# Substitutions in a minibinder against ribosomal protein bS20

The target was the bacterial small ribosomal subunit protein bS20.

Target sequence: MAKSKSSVKRARQNRERRARNMSVKSAVKTAVKKVDHAIQSGDREATRQELIQATSMLNKASAKSVIPRRRASRKISRLSRRVSALVKPAEAGL

Starting binder sequence: DDDDDDDDDDEFVIALLEAFLIFLRTGDLDYFSRRVRELRRRAPPSLRPVIAAADRVIEVEEARRRGEAGADEAAVRRAYSAFLRAALDALDSN

A model of the two together, with the target as the first chain:
């Protein structure tokens, strides 16, 4: 068993991960280009709309294990908790 | 095995992008500045342009918050756009 089942599985998982990484990277680039374009236009409302879409795409990419899902989720949780502390708990405490 | 290094660079850039998007949504410049400092310590040399552009964002934003002449909304938009373009270039280089 020089090439064990776990070794073959690891090699296939690396190829599949790379393919997903390329697809997610393309989606990330597209979302970032839209944010940049909105910023250049000076339209703050368009920029906020594109930010929401980019944030959603980053969260979706994390679910595919290409972007560190744990890192992204942890950061958002920490910031959400601080924002909730500034906003009354009744509004944030569902 | 060496293929994973390219994925690490993309993860660095995406982490910077995430921090920037959170900063844009929350206004938390201290958070962004801290994340840039952390990532700079570990960033490969190929990402120096992205880090420098993030530093420019922080510099211009601080100047705007101090009310300095020349640090108007257009200067801020240019700094944001330069950072996003540097991040896109870094993602394209992989």
């Amino acid at each position: 068993m020089a090439k064990s089942k776990s070794s073959v599985k690891r090699a296939r998982q690396n190829r599949e991960r790379r393919a997903r990484n390329m697809s997610v990277k393309s989606a990330v680039k597209t979302a970032v280009k839209k944010v940049d374009h909105a910023i250049q236009s000076g339209d703050r409302e368009a920029t906020r709309q594109e930010l929401i879409q980019a944030t959603s795409m980053l969260n979706k990419a994390s679910a595919k294990s290409v972007i560190p899902r744990r890192r992204a989720s942890r950061k958002i949780s920490r910031l959400s908790r601080r924002v909730s502390a500034l906003v009354k708990p009744a509004e944030a405490g569902l | 095995d060496d293929d994973d290094d390219d994925d690490d660079d993309d993860e660095f850039v995406i982490a910077l992008l995430e921090a920037f998007l959170i900063f844009l949504r929350t206004g938390d410049l201290d958070y962004f500045s801290r994340r840039v400092r952390e990532l700079r310590r570990r960033a490969p040399p190929s990402l120096r342009p992205v880090i420098a552009a993030a530093d420019r964002v922080i510099e211009v934003e601080e100047a705007r918050r101090r009310g300095e002449a020349g640090a108007d909304e257009a200067a801020v938009r240019r700094a944001y756009s330069a950072f996003l373009r540097a991040a896109l270039d870094a993602l394209d280089s992989n």

All structures and outcomes below were predicted by a structural model and, although plausible, have not been verified by measurement.

## D to Q at position 7, Y to F at position 80

This mutant was predicted to bind about as well as the starting design, which remained the reference. In binder helix 1, Q7 only grazed target N21, to which D7 had hydrogen-bonded. In helix 4, F80 kept the ring contact with target I39 and added L94 as the pose shifted.

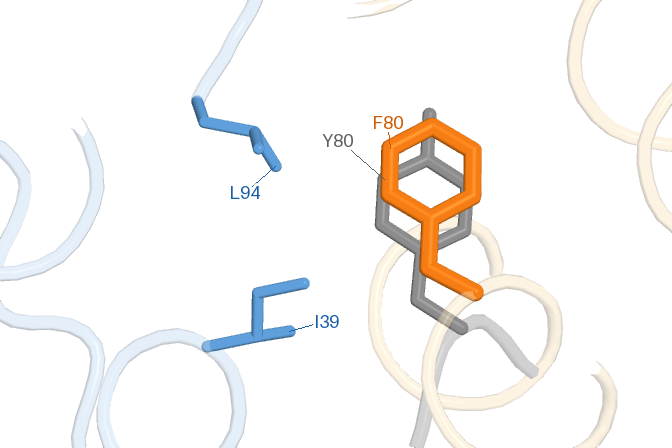
Y to F at position 80, with the old side chain gray, the new one orange, and target I39 and L94 blue. Each close-up shows one of several predicted models, with close polar atoms joined by dashes; the text goes by what most predictions agree on, which may be fewer bonds.

## L to M at position 21

Methionine at this helix 1 site was predicted to strengthen binding, and the mutant became the reference. L21 had rested against target L51 and A54; M21 also reached V35 and L58, probably because its longer, flexible chain fitted this hydrophobic patch more fully. The binder shifted, bringing its L17 onto target L58 and parting its E11 from target P68.

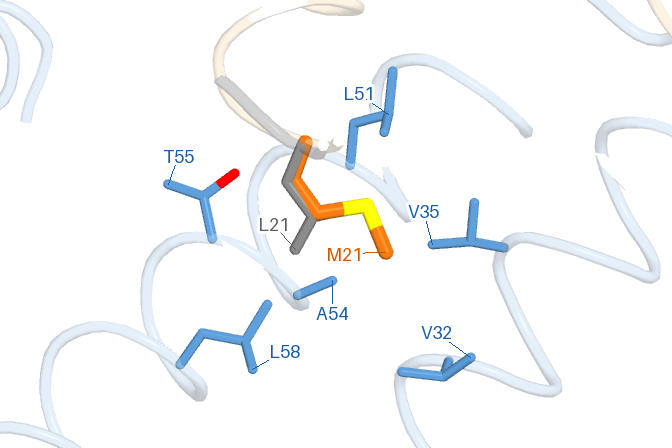
L to M at position 21, overlaid in the new pose, with target V35, L51, A54 and L58.

## I to Y at position 14, R to L at position 25

By the model, this helix 1 pair made binding more likely, and both substitutions were carried forward. In a shifted pose, Y14 spanned target V28, L58 and A61, where I14 had met only V28. L25 kept arginine's contact with target L51 and added I52 and V83. A broader ring and an uncharged side chain plausibly suited these nonpolar surfaces, though neither was tested alone.

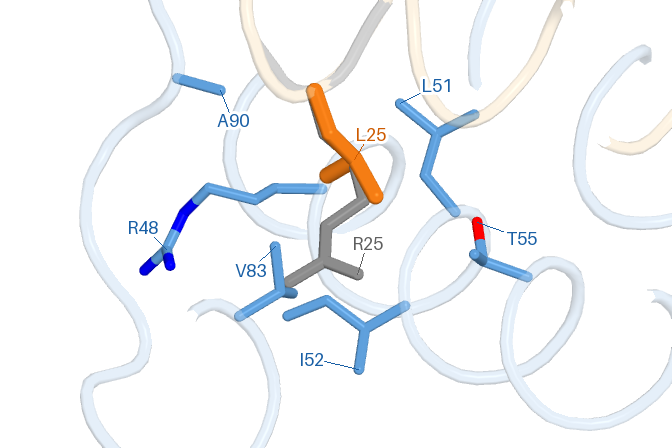
R to L at position 25, overlaid in the new pose, with target L51, I52 and V83.

## R to F at position 64, A to P at position 69

Predicted binding was essentially unchanged, so the reference stood. Neither site, in binder helix 3 and a loop respectively, made lasting target contact before or after. Binder R77 gained a hydrogen bond to the backbone of target I39, without evident benefit.

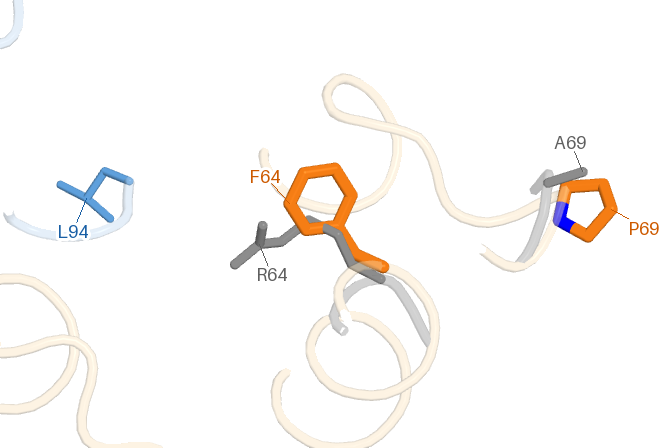
R to F at position 64 and A to P at position 69, with target L94.

## T to S at position 26

Removing this methyl group from helix 1 made little predicted difference, and the substitution was not kept. S26 settled against target L79, which T26 had only brushed, while binder E11 lost its packing against target S65.

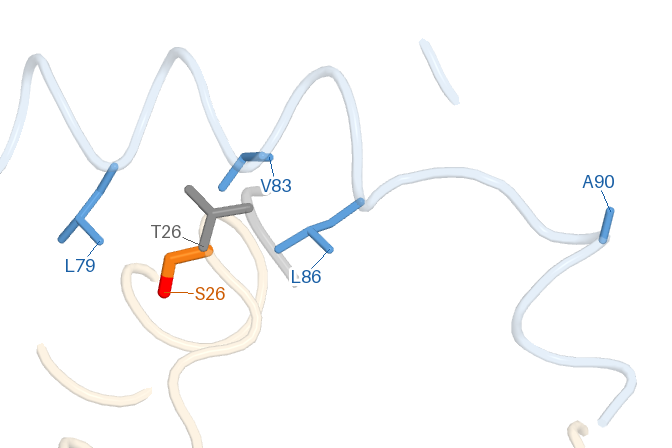
T to S at position 26, with target L79 and V83.

## Y to L at position 14, E to Q at position 18, L to V at position 25

Together these helix 1 substitutions were predicted to weaken binding, and they were dropped. The pose moved, leaving L14 with only target V28 and V25 with only target L51. E18 had lain against target L58, N59 and I76 and hydrogen-bonded to S62; Q18 kept L58 and hydrogen-bonded to N59. Reduced nonpolar coverage was a likely cause.

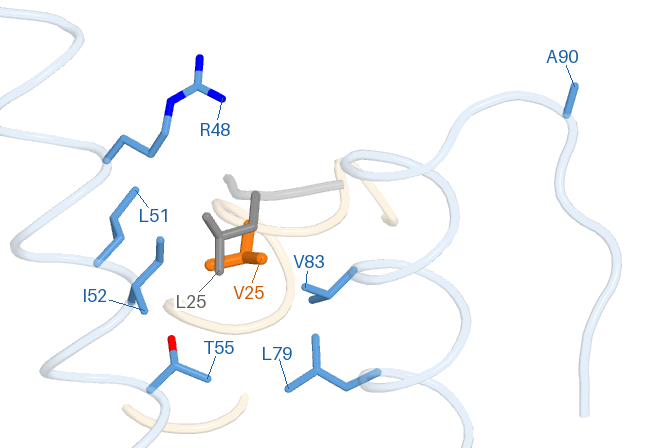
L to V at position 25, with target L51, I52 and V83.

## E to L at position 18

This mutant was about as likely to bind as the reference, by the model, and did not replace it. L18 gave up the hydrogen bond to target S62, retained L58, N59 and I76, and added T55. Extra packing may have offset the lost polar contact.

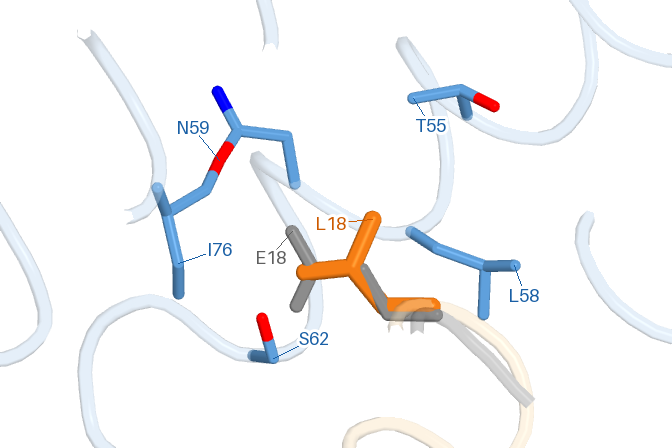
E to L at position 18, with target T55, L58, N59, S62 and I76.

## E to N at position 11, L to A at position 24, N to P at position 94

The model predicted similar binding, and the reference was retained. Binder residue 11 exchanged target S65 for I67, A24 still met target L51, and the terminal residue lost its backbone hydrogen bond to target K25. A new salt bridge from binder E73 to target R44 may have balanced reduced packing by binder E18 and L25.

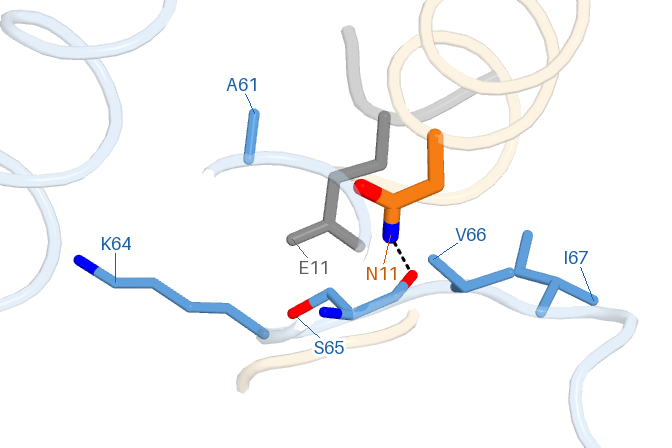
E to N at position 11, with target S65 and I67.

## L to F at position 24, R to H at position 35

Weaker binding was predicted for this pair, which was discarded. F24 reached target I39 and T47 as well as L51, and H35, in helix 2, removed a positive charge near target R69. Binder E73 gained a salt bridge to target R44, while binder E11 lost packing against target S65. These mostly favorable-looking changes did not explain the result.

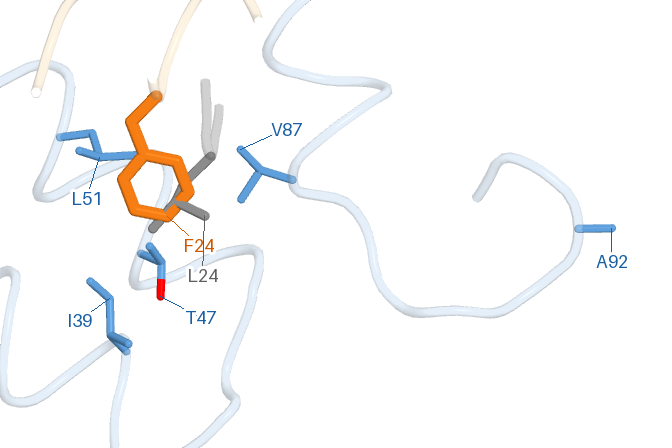
L to F at position 24, with target I39, T47 and L51.

## M to L at position 21, L to V at position 25, V to I at position 76

This mutant was far less likely to bind, by the model, and was rejected. L21 lost target V35, V25 traded target I52 and V83 for L79, and residue 76 in helix 4 stayed off the interface. As the pose shifted, binder E11 and E18 also lost packing. Shortening two neighboring hydrophobic side chains probably loosened the center of the interface.

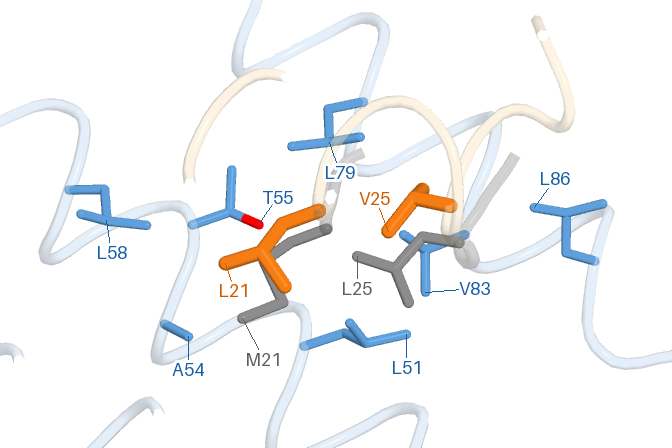
M to L at position 21 and L to V at position 25, with target L51, A54, L58 and L79.

## E to L at position 18, T to S at position 26, R to E at position 42

The combination left predicted binding much as it was and was not adopted. L18 gained target T55 but lost S62 and I76. The other sites were peripheral: S26 lost a faint contact with target L79, and E42 in helix 2 skimmed target R69, where arginine had skimmed both P68 and R69.

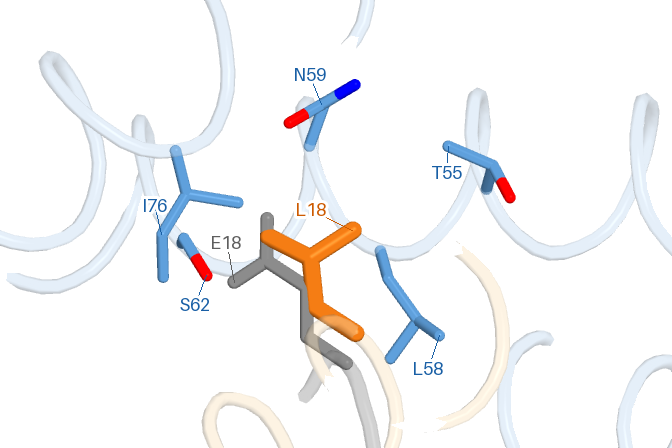
E to L at position 18, with target T55, L58 and N59.

## Y to I at position 14, E to G at position 18, R to Y at position 64

These substitutions were predicted to weaken binding, so none was kept. In an altered pose, I14 held target L58 and A61 but not V28, G18 scarcely reached target L58, and binder L25 left target V83. Position 64 remained out of contact. Glycine removed a well-packed side chain and may also have destabilized helix 1.

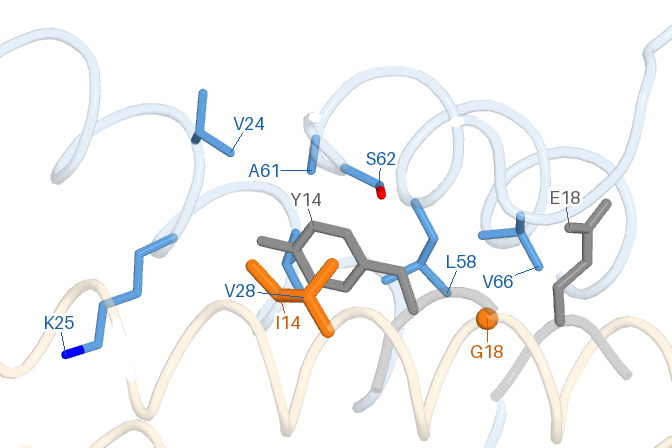
Y to I at position 14 and E to G at position 18, with target V28, L58 and A61.

## R to L at position 42, A to S at position 79, L to E at position 88

No clear change in binding was predicted, and the reference stayed. In helix 4, L88 had covered target K29, V32 and K33; E88 kept only K33 but formed a salt bridge with it, perhaps an even exchange. Neither L42 nor S79 of the binder engaged the target steadily.

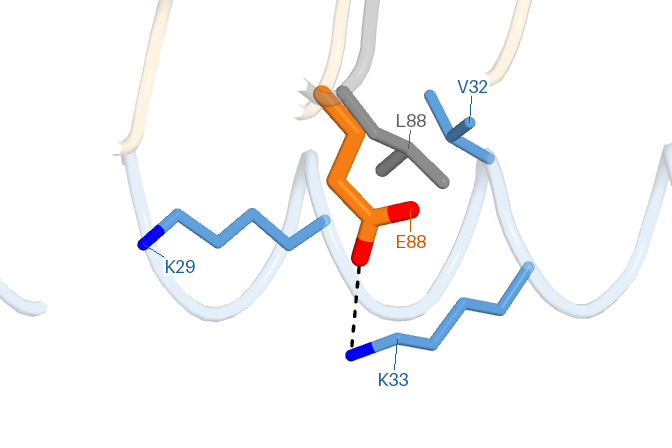
L to E at position 88, with target K29, V32 and K33.

## Y to H at position 14, D to H at position 92

The two histidines made binding less likely, by the model, and were set aside. The smaller H14 ring retained target V28 and L58 but lost A61, while H92 in helix 4 touched target K29 without the former salt bridge. Binder L25 also lost target V83. Either substitution could have been responsible.

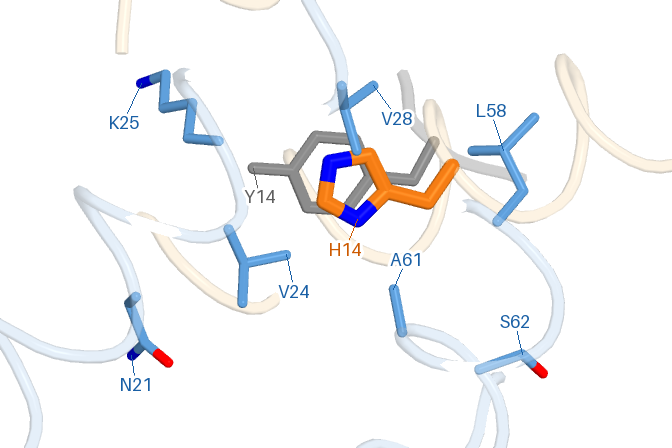
Y to H at position 14, with target V28, L58 and A61.

## D to A at positions 6 and 9, D to N at position 10

Removing these three charges from helix 1 was predicted to strengthen binding, and the mutant became the reference. The contacts offered little explanation: positions 6 and 9 had no stable target partner before or after, and N10 gave up a salt bridge to target K25, although binder D4 gained one to target R17. Less crowded negative charge and alanine's helical preference may have steadied the helix.

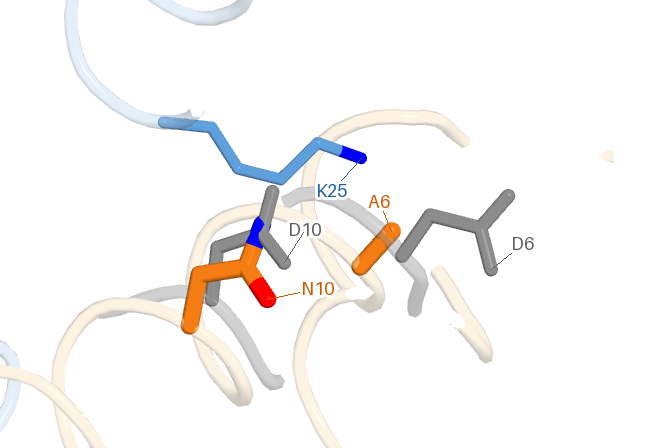
D to A at position 6 and D to N at position 10, with target K25.

## E to L at position 18, I to K at position 22

Against the new reference, predicted binding hardly differed, and the pair was not retained. The pose shifted, and L18 lay against target T55 and L58, without glutamate's hydrogen bonds, now to N59 and S80. K22 lost isoleucine's packing against target L79 and only brushed T55 and N59. The lost contacts thus appeared dispensable here.

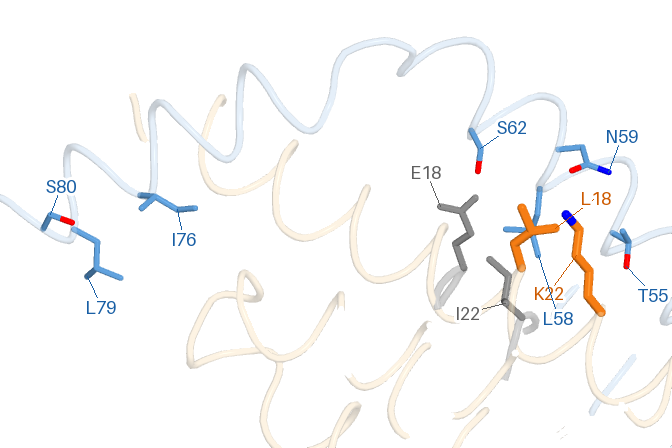
E to L at position 18 and I to K at position 22, with target T55, L58, N59 and L79.

## D to P at position 5, D to E at position 55

This mutant was neither clearly more nor less likely to bind, by the model, and the reference held. Both sites, in helices 1 and 3, lacked persistent target contacts throughout. Elsewhere, binder T26 gained target L79, and binder D3 lost its salt bridge to target R18.

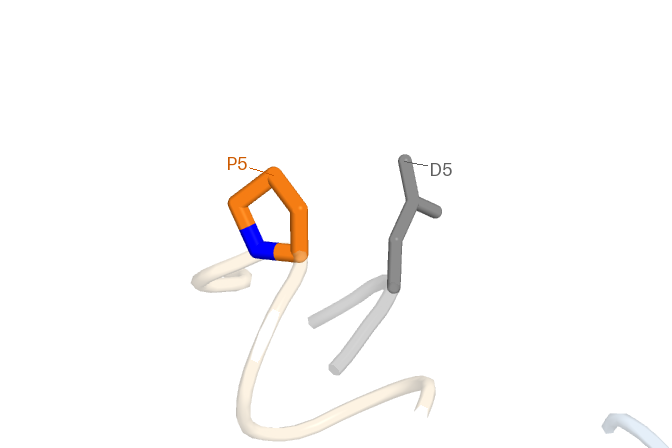
D to P at position 5, with no target residue near enough to draw.

## F to Y at position 12, A to V at position 15

Enlarging these helix 1 residues had little predicted effect, and neither substitution was kept. Y12 lay on target V66 and I67 as F12 had, suggesting that the hydroxyl added little. V15 made only glancing contact with target S62 and S65, where alanine had no steady partner.

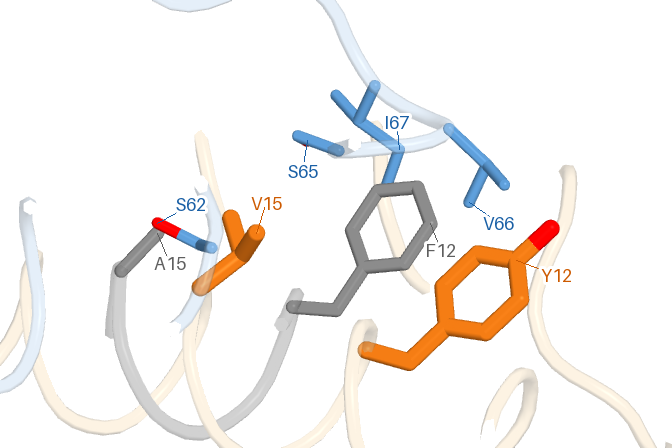
F to Y at position 12 and A to V at position 15, with target S62, S65, V66 and I67.

## E to L at position 18, I to K at position 22, T to S at position 26

Predicted binding again roughly matched the reference, which was retained. L18 met target T55 and L58 without glutamate's hydrogen bonds, K22 left target L79 and just reached N59, and residue 26 stayed clear of the target. Serine apparently added nothing to the pair tested earlier.

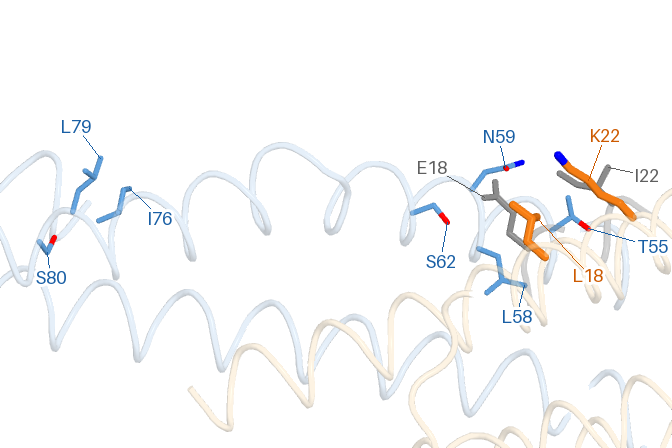
E to L at position 18 and I to K at position 22, with target T55, L58 and N59.

## The final design and the target's preferences

The best design carried A6, A9, N10, Y14, M21 and L25. By the model, it was far more likely to bind than the starting design, and its interface was predicted with confidence.

Final binder sequence: DDDDDADDANEFVYALLEAFMIFLLTGDLDYFSRRVRELRRRAPPSLRPVIAAADRVIEVEEARRRGEAGADEAAVRRAYSAFLRAALDALDSN

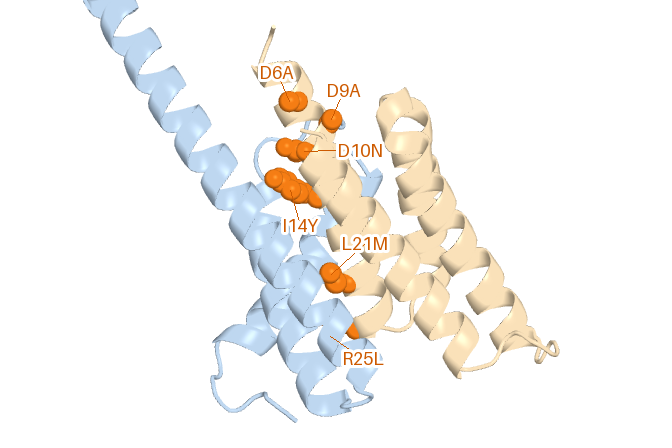
The final complex, with the target pale blue, the binder pale orange and the substituted side chains as orange spheres.

The predictions favored large, mostly nonpolar side chains along one face of binder helix 1: tyrosine at 14 over target V24, V28, L58 and A61; methionine at 21 among target V35, L51, A54 and L58; and leucine at 25 against target L51, I52 and V83. Only methionine's benefit was isolated. Binder F12 and L17 extended this surface, and position 18 accepted glutamate or leucine. In helix 4, Y80 and L84 covered target V32, V35 and I39, while position 88 tolerated leucine or glutamate.

At the edges, binder D3, D4, D7, D28 and D92 paired with target arginines and lysines, yet neutral residues were favored at 6, 9 and 10 as a group. The predictions argued against smaller side chains at 14, shorter ones at 21 and 25, glycine or glutamine at 18, histidine at 92, and F24 together with H35, although most of these were tested only in combination.